# Antibody swaps against a DUF6471 domain-containing protein

The target was a DUF6471 domain-containing protein from Campylobacterota.

Target sequence: MNKEEVTKHVKQVIKMEMLKKDINFVELRKMMEEKGYNYSLDAIRQKVGRGTYDARFLFEFTDSLDLDVKFVDKE

Starting antibody Fv, with heavy and light chains each numbered sequentially: VH: QVQLQQSGPELVRPGVSVKISCKGSGYDIALYSTHWVKQSHAESLEWIGVILPDIDLSNYNQKFKDKATMTVDISSSTAYLELARLTSEDSAIYYCAREIGLTERGLYWGQGTLVTVSS VL: DIVMTQTPKFLLVSAGDKVTITCKASQSVNNYLTWYQQKPGQSPKLLIYYASNRYTGVPDRFTGSGYGTDFTFTISTVQAEDLAVYFCQQAYSLPNTFGGGTKVEIK

Here is the predicted structure of the unmutated complex.
Amino acid sequence: MNKEEVTKHVKQVIKMEMLKKDINFVELRKMMEEKGYNYSLDAIRQKVGRGTYDARFLFEFTDSLDLDVKFVDKE
Amino acid sequence: QVQLQQSGPELVRPGVSVKISCKGSGYDIALYSTHWVKQSHAESLEWIGVILPDIDLSNYNQKFKDKATMTVDISSSTAYLELARLTSEDSAIYYCAREIGLTERGLYWGQGTLVTVSS
Amino acid sequence: DIVMTQTPKFLLVSAGDKVTITCKASQSVNNYLTWYQQKPGQSPKLLIYYASNRYTGVPDRFTGSGYGTDFTFTISTVQAEDLAVYFCQQAYSLPNTFGGGTKVEIK
């Protein structure tokens, strides 16, 4: 994958989980605040929209949605 | 308060396309998911897809990926389902539905749009 | 896709009877299971969400239970206005698949 393809994939990881749970950015901000992760709405939109968020943000996101991160081998 | 008003019934010939509208009132359509469901007969519900404008994402049931196109016009608070190259198998009632809230998981359904494809 | 197997397909009952409908998922959907009622000529209406929570205004004769793959919907004392088709739907993964429906008729 080139850089653009990686970035698209990174955006889709978060957005697809939001879509499965019917969560918009306003709701995501509230869920993150409840876990002590304080971001402005604009900051969350930019991090997800750029697809360049760091690993800390990813784990804060998954913690807020009660998700675990697992690595599985490709078949 | 929240209301989903769908366009009226369609009687069409095979091979044409139709575009069904779903006007949502009492809420901001950009912030809520809109789902589409096909009912071929009384005991056959099939999920077509979901669109959420706020995150700029939609997802289709693979069965409908070449048949259906979902869009939302935020300024008119209207969701659309376009069905391409209709056949008799596309004759059904089509529903739009909206997620009911943040803490509850379930759908409010529009009244349905009957599509009849004459042979 | 997660297959939802709903049984029975049809029930003919008397007013006051207990109705029991089951849905089985081909893989776990946790508690992301909803129940809908569709009366003749109407669109579906939400009854139960998260497997067991009654939606606002739903009478307490309607109950749901289950977790994982096996789910049960019950009408404790069925009434004439409960004549409808009932559907389960999983909301765990996309596509959000439905059960095949159960038609309940009152004699």

All structures and effects on binding came from computational prediction, not from measurement.

## Heavy p.Ser33Asn and heavy p.Arg105Lys

With heavy p.Ser33Asn and p.Arg105Lys, the modelled interface deteriorated sharply. In the starting design, Ser33 in CDR-H1 had hydrogen-bonded to target Asp22. Arg105 in CDR-H3 had hydrogen-bonded to the backbone of target Lys20 and rested against Lys21. Lysine kept the charge but lacked arginine's broad array of hydrogen-bond donors, while asparagine was bulkier than serine. The mutant could not be placed reliably, and the two effects could not be separated.

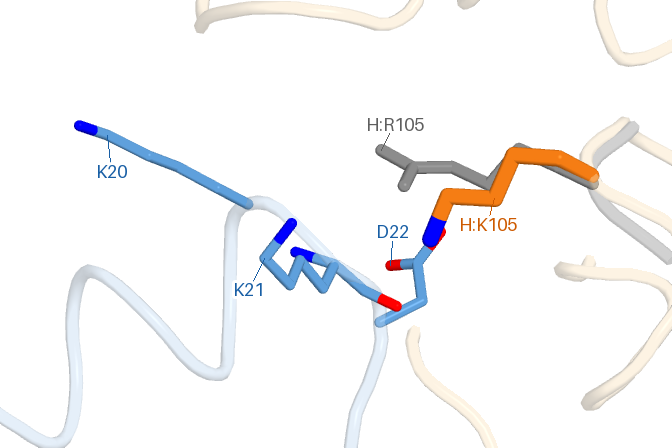
Heavy p.Arg105Lys, overlaid on the earlier pose near target Lys20, Lys21 and Asp22, with the old side chain gray, the new one orange and target residues blue. These views use one predicted model apiece and draw its polar contacts as dashes; the text counts only contacts that most of the models share.

## Heavy p.Arg105Glu and light p.Tyr32Trp

Pairing heavy p.Arg105Glu with light p.Tyr32Trp also caused a large deterioration, leaving no dependable pose. Glutamate could not donate arginine's hydrogen bond to the target backbone. In CDR-L1, tryptophan lacked the hydroxyl of Tyr32, which had hydrogen-bonded to target Lys21. The starting design remained the current lead.

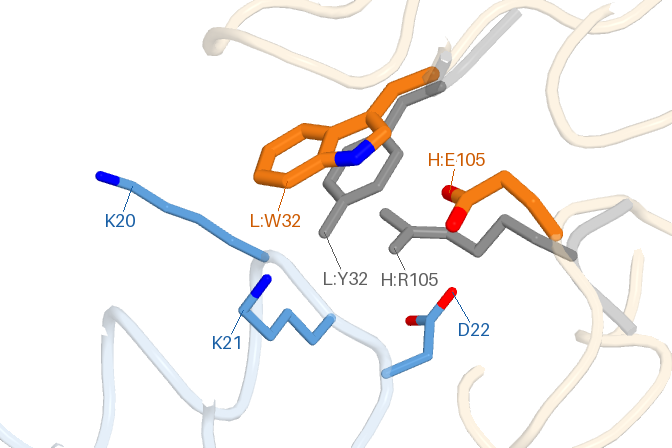
Light p.Tyr32Trp and heavy p.Arg105Glu, overlaid on the earlier pose beside target Lys20, Lys21 and Asp22.

## Heavy p.Leu57Ala and light p.Asn96Arg

Heavy p.Leu57Ala together with light p.Asn96Arg improved the modelled interface. Leu57 in CDR-H2 had lain against Lys15, Met16 and Leu19 of a target helix, and alanine still reached Lys15 and Leu19. Heavy Asn59 now covered Met16, heavy Asp56 formed a backbone hydrogen bond to target Lys15, and heavy Ile55 reached target Asn24. The smaller side chain may have let the loop settle closer.

In CDR-L3, Asn96 had made no lasting contact, whereas arginine grazed target Lys20 and Asp22. Light Tyr32 lost its hydrogen bond. Neither swap could be credited alone, and both entered the current lead.

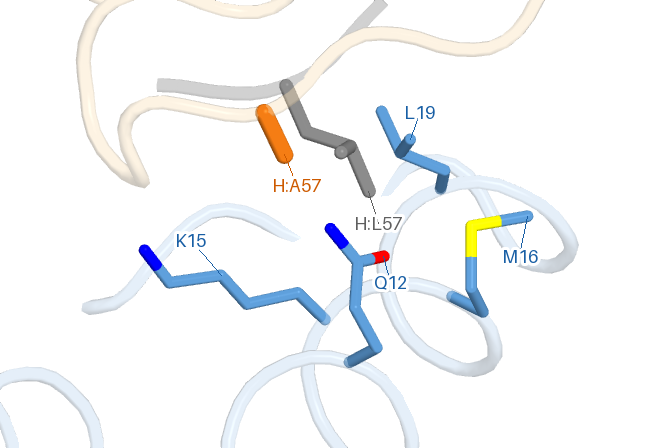
Heavy p.Leu57Ala beside target Lys15, Met16 and Leu19.

## Heavy p.Asp54Tyr and heavy p.Thr103Arg

The mutant carrying heavy p.Asp54Tyr and p.Thr103Arg showed a severe deterioration and could not be positioned with confidence. Asp54 in CDR-H2 had touched target Asn24, hydrogen-bonded to the Phe25 backbone and formed a salt bridge with Arg45. A large, neutral ring was probably a poor substitute, although arginine also added bulk where Thr103 had met target Glu27.

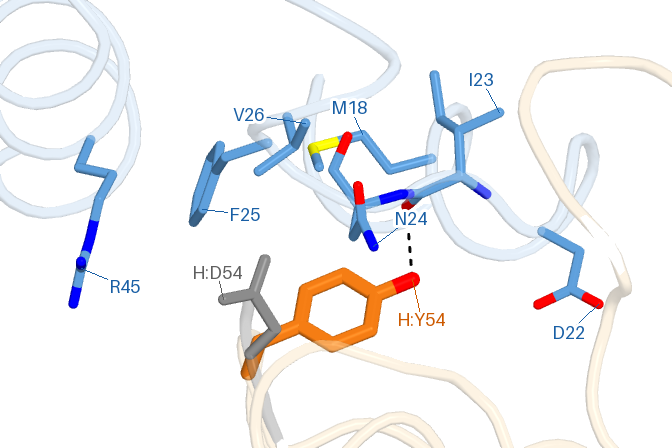
Heavy p.Asp54Tyr near target Asn24, Phe25 and Arg45.

## Heavy p.Arg105Glu

On its own, heavy p.Arg105Glu made the modelled interface deteriorate steeply, with no trustworthy pose. In the current lead, Arg105 lay against target Lys21 despite their like charges, so a reversal might have seemed attractive. However, target Asp22 was also nearby, and glutamate may have traded one repulsion for another while shortening the side chain.

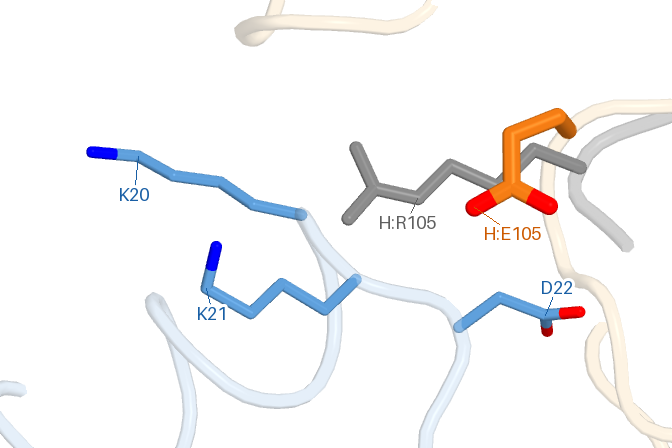
Heavy p.Arg105Glu, overlaid on the earlier pose near target Lys20, Lys21 and Asp22.

## Heavy p.Glu104Val

An improvement followed heavy p.Glu104Val, which joined the current lead. Glu104 had only brushed target Asp22, and valine made no persistent contact. The gains appeared next door: heavy Arg105 hydrogen-bonded to the backbones of target Lys20 and Lys21, formed a salt bridge with Asp22 and shed its charge conflict with Lys21. Removing the neighboring acid plausibly freed the arginine to engage the target.

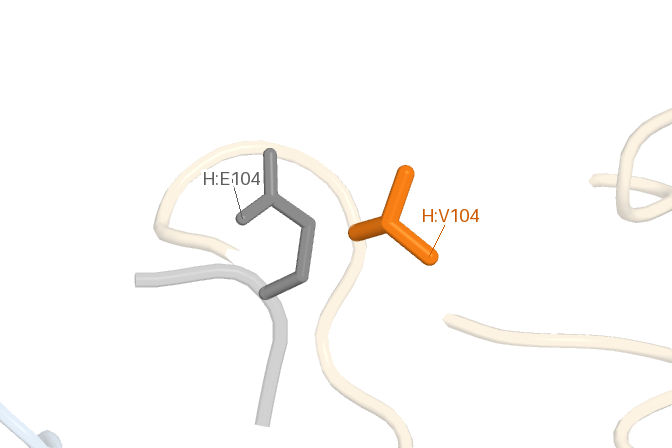
Heavy p.Glu104Val, with no target residue close enough to be drawn.

## Heavy p.Ser33Asn

The single swap heavy p.Ser33Asn brought a large deterioration of the modelled interface, and the pose became uncertain. Serine had both hydrogen-bonded to and nestled against target Asp22. Asparagine could also donate hydrogen bonds, so size and geometry seemed to matter beyond polarity.

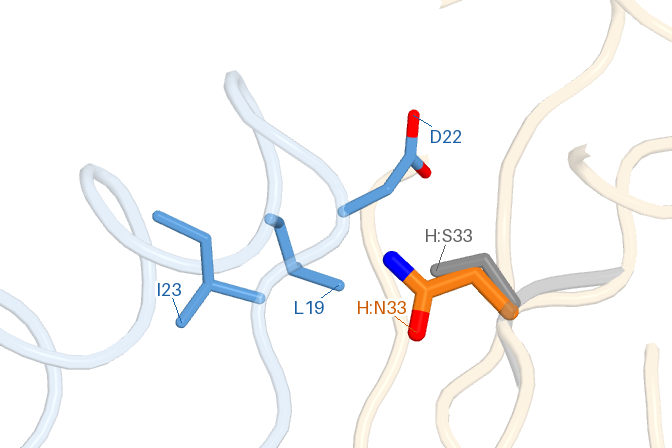
Heavy p.Ser33Asn, overlaid on the earlier pose near target Leu19, Asp22 and Ile23.

## Heavy p.Ser33Ile

With heavy p.Ser33Ile, the modelled interface again deteriorated greatly. Isoleucine pressed against target Leu19 and Asp22 but could not supply serine's hydrogen bond. Heavy Leu31 and Asp54 also lost their hydrogen bonds to target Asn24 and Phe25, respectively. New packing elsewhere evidently did not compensate.

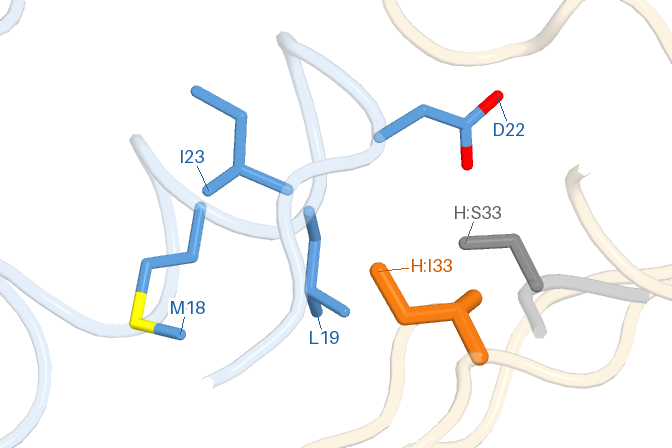
Heavy p.Ser33Ile beside target Leu19 and Asp22.

## Heavy p.Ser33Trp and light p.Tyr32Leu

Combining heavy p.Ser33Trp and light p.Tyr32Leu produced a marked deterioration. Tryptophan left target Asp22, lying against Met18 and Leu19 and hydrogen-bonding to the Ile23 backbone. The pose shifted, and heavy His35 lost its own hydrogen bond to Asp22, suggesting that the ring did not fit the original arrangement. Light Leu32 gave up only a faint contact with target Lys21.

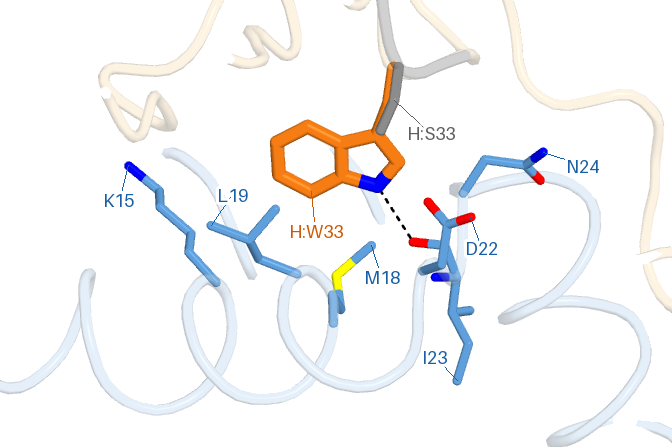
Heavy p.Ser33Trp near target Met18, Leu19, Asp22 and Ile23, with the old binder overlaid on the new pose.

## Heavy p.Ser33Tyr and heavy p.Asp54Leu

The modelled interface deteriorated drastically under heavy p.Ser33Tyr and p.Asp54Leu, and no credible pose emerged. Tyrosine carried its hydroxyl much farther out than the serine that had engaged target Asp22. Leucine could reproduce neither Asp54's hydrogen bond to target Phe25 nor its salt bridge with Arg45. Either swap might have been responsible.

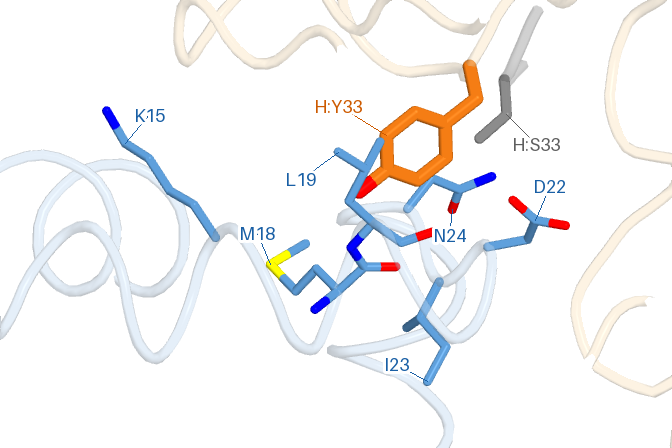
Heavy p.Ser33Tyr near target Leu19, Asp22 and Ile23.

## Heavy p.Ala57Thr and light p.Arg96Trp

Heavy p.Ala57Thr with light p.Arg96Trp led to a large deterioration. Threonine kept alanine's contact with target Lys15 but lost Leu19. Arg96 had by now formed a salt bridge with target Asp22, which tryptophan merely skimmed. Both the lost packing and the lost charge pairing probably contributed.

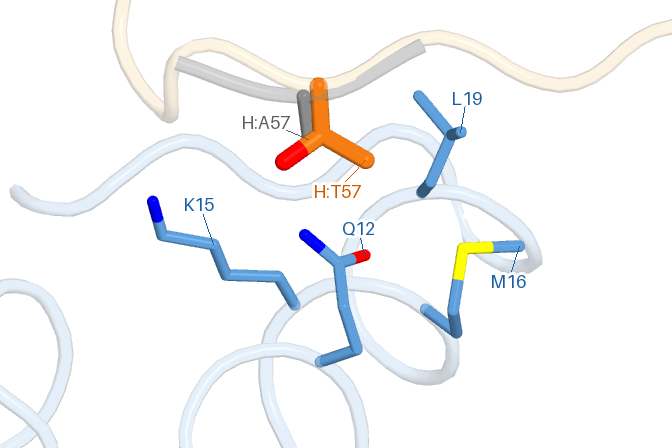
Heavy p.Ala57Thr near target Lys15, Met16 and Leu19.

## Heavy p.Ser33Thr and heavy p.Asp56Asn

Heavy p.Ser33Thr and p.Asp56Asn left the modelled interface essentially unchanged. Threonine preserved both the hydrogen bond and the packing with target Asp22, consistent with a need for a short, hydroxyl-bearing side chain. At position 56, the backbone hydrogen bond to target Lys15 faded to a slight touch. The current lead was retained.

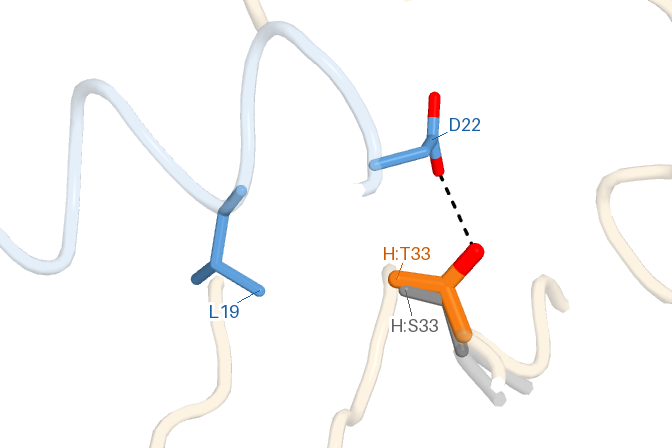
Heavy p.Ser33Thr beside target Leu19 and Asp22.

## Heavy p.Glu99Ile and light p.Tyr32Glu

The modelled interface improved with heavy p.Glu99Ile and light p.Tyr32Glu, and both passed into the current lead. Glu99 in CDR-H3 had held a negative charge against target Asp22. Isoleucine kept the packing without the repulsion, and heavy Leu102 gained contact with target Ile23. Light Glu32 made no stable contact, where tyrosine had grazed target Lys21. Relief of repulsion was the likelier explanation, though neither swap was tested alone.

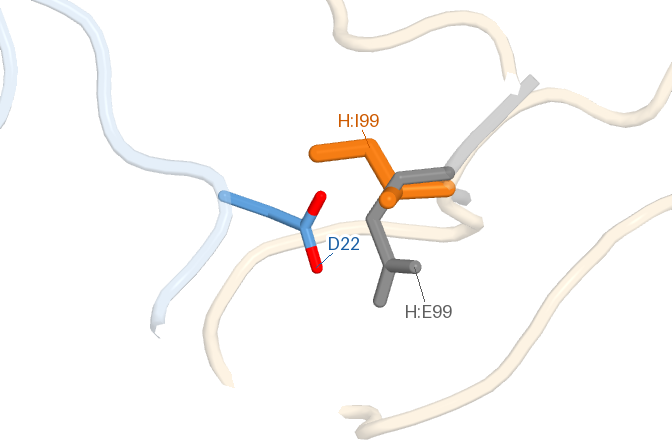
Heavy p.Glu99Ile beside target Asp22.

## Heavy p.Leu102Gly and light p.Arg96Thr

In the mutant with heavy p.Leu102Gly and light p.Arg96Thr, the modelled interface deteriorated. Glycine surrendered leucine's packing against target Ile23 and Glu27. Threonine lost arginine's salt bridge with target Asp22 and hydrogen bond to the Lys20 backbone. Heavy His35 and Asp54 also lost polar links, and new backbone hydrogen bonds apparently fell short of replacing them.

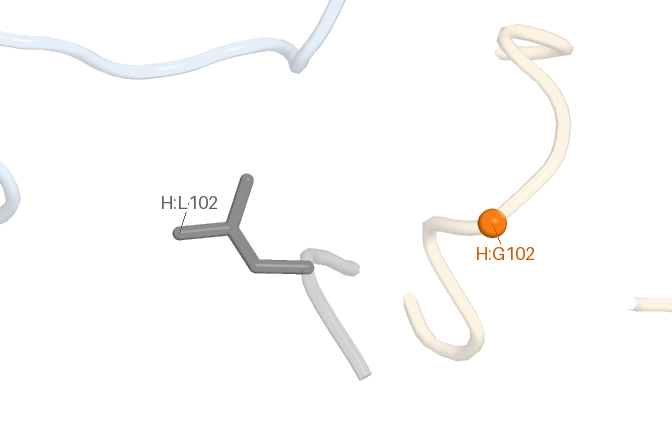
Heavy p.Leu102Gly, with the old binder overlaid on the new pose and no target residue close enough to be drawn.

## Heavy p.Ser33Tyr and heavy p.His35Lys

Heavy p.Ser33Tyr plus p.His35Lys resulted in a severe deterioration. Both original residues had hydrogen-bonded to target Asp22. Tyrosine bonded instead to the backbones of target Met18 and Ile23, while lysine, despite its complementary charge, found no steady target partner. Heavy Val50 lost target Leu19, and heavy Asp54 lost Asn24 and Phe25. The ring's broader contacts seemed to come at the expense of the surrounding fit.

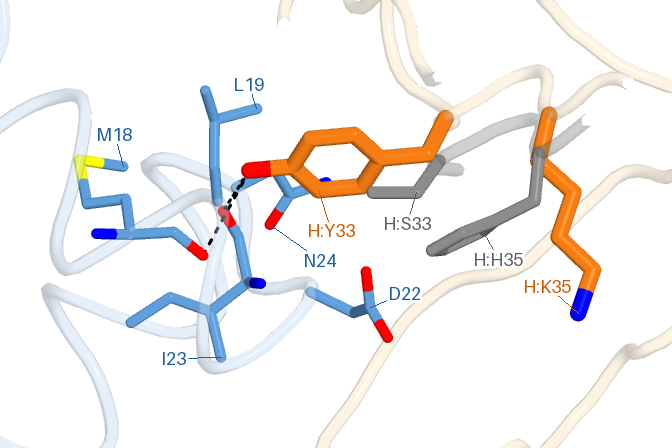
Heavy p.Ser33Tyr and p.His35Lys near target Met18, Leu19, Asp22 and Ile23.

## The final design

The best design carried heavy p.Leu57Ala, p.Glu99Ile and p.Glu104Val with light p.Tyr32Glu and p.Asn96Arg. Its modelled interface was confidently predicted and greatly improved over the start.

Final sequence: VH: QVQLQQSGPELVRPGVSVKISCKGSGYDIALYSTHWVKQSHAESLEWIGVILPDIDASNYNQKFKDKATMTVDISSSTAYLELARLTSEDSAIYYCARIIGLTVRGLYWGQGTLVTVSS VL: DIVMTQTPKFLLVSAGDKVTITCKASQSVNNELTWYQQKPGQSPKLLIYYASNRYTGVPDRFTGSGYGTDFTFTISTVQAEDLAVYFCQQAYSLPRTFGGGTKVEIK

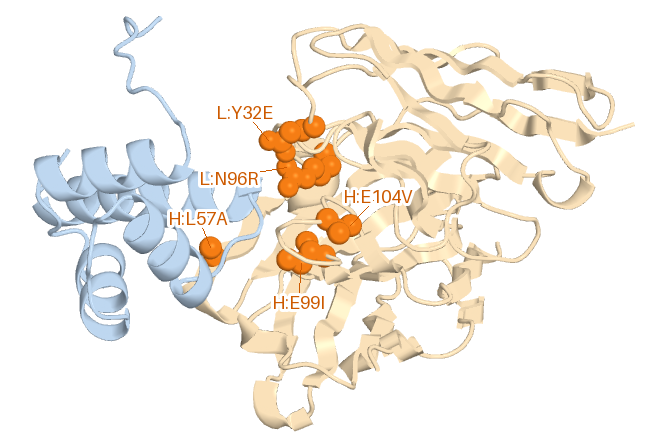
The final complex, with the target pale blue, the binder pale orange and side chains differing from the start shown as orange spheres.

## What the target wanted from a binder

The predictions favored surrounding target Asp22 with hydrogen-bond donors and positive charge: serine or threonine at heavy 33, histidine at heavy 35, and arginines at heavy 105 and light 96 that also reached the neighboring target backbone. Nonpolar residues were preferred to glutamate at heavy 99 and 104.

Along the target helix bearing Lys15 and Leu19, the favored design used hydrophobic packing from heavy Val50, Leu52 and Ile55 and light Leu94, with a small alanine at heavy 57. Heavy Asp54 supplied an acid for target Arg45, and heavy Leu102 covered target Ile23 and Glu27.

The predictions argued most directly against anything larger than threonine at heavy 33 and against an acid at heavy 105. Paired swaps also cautioned against replacing heavy Asp54 or light Arg96, and against gaining packing at the cost of the hydrogen bonds around target Asp22.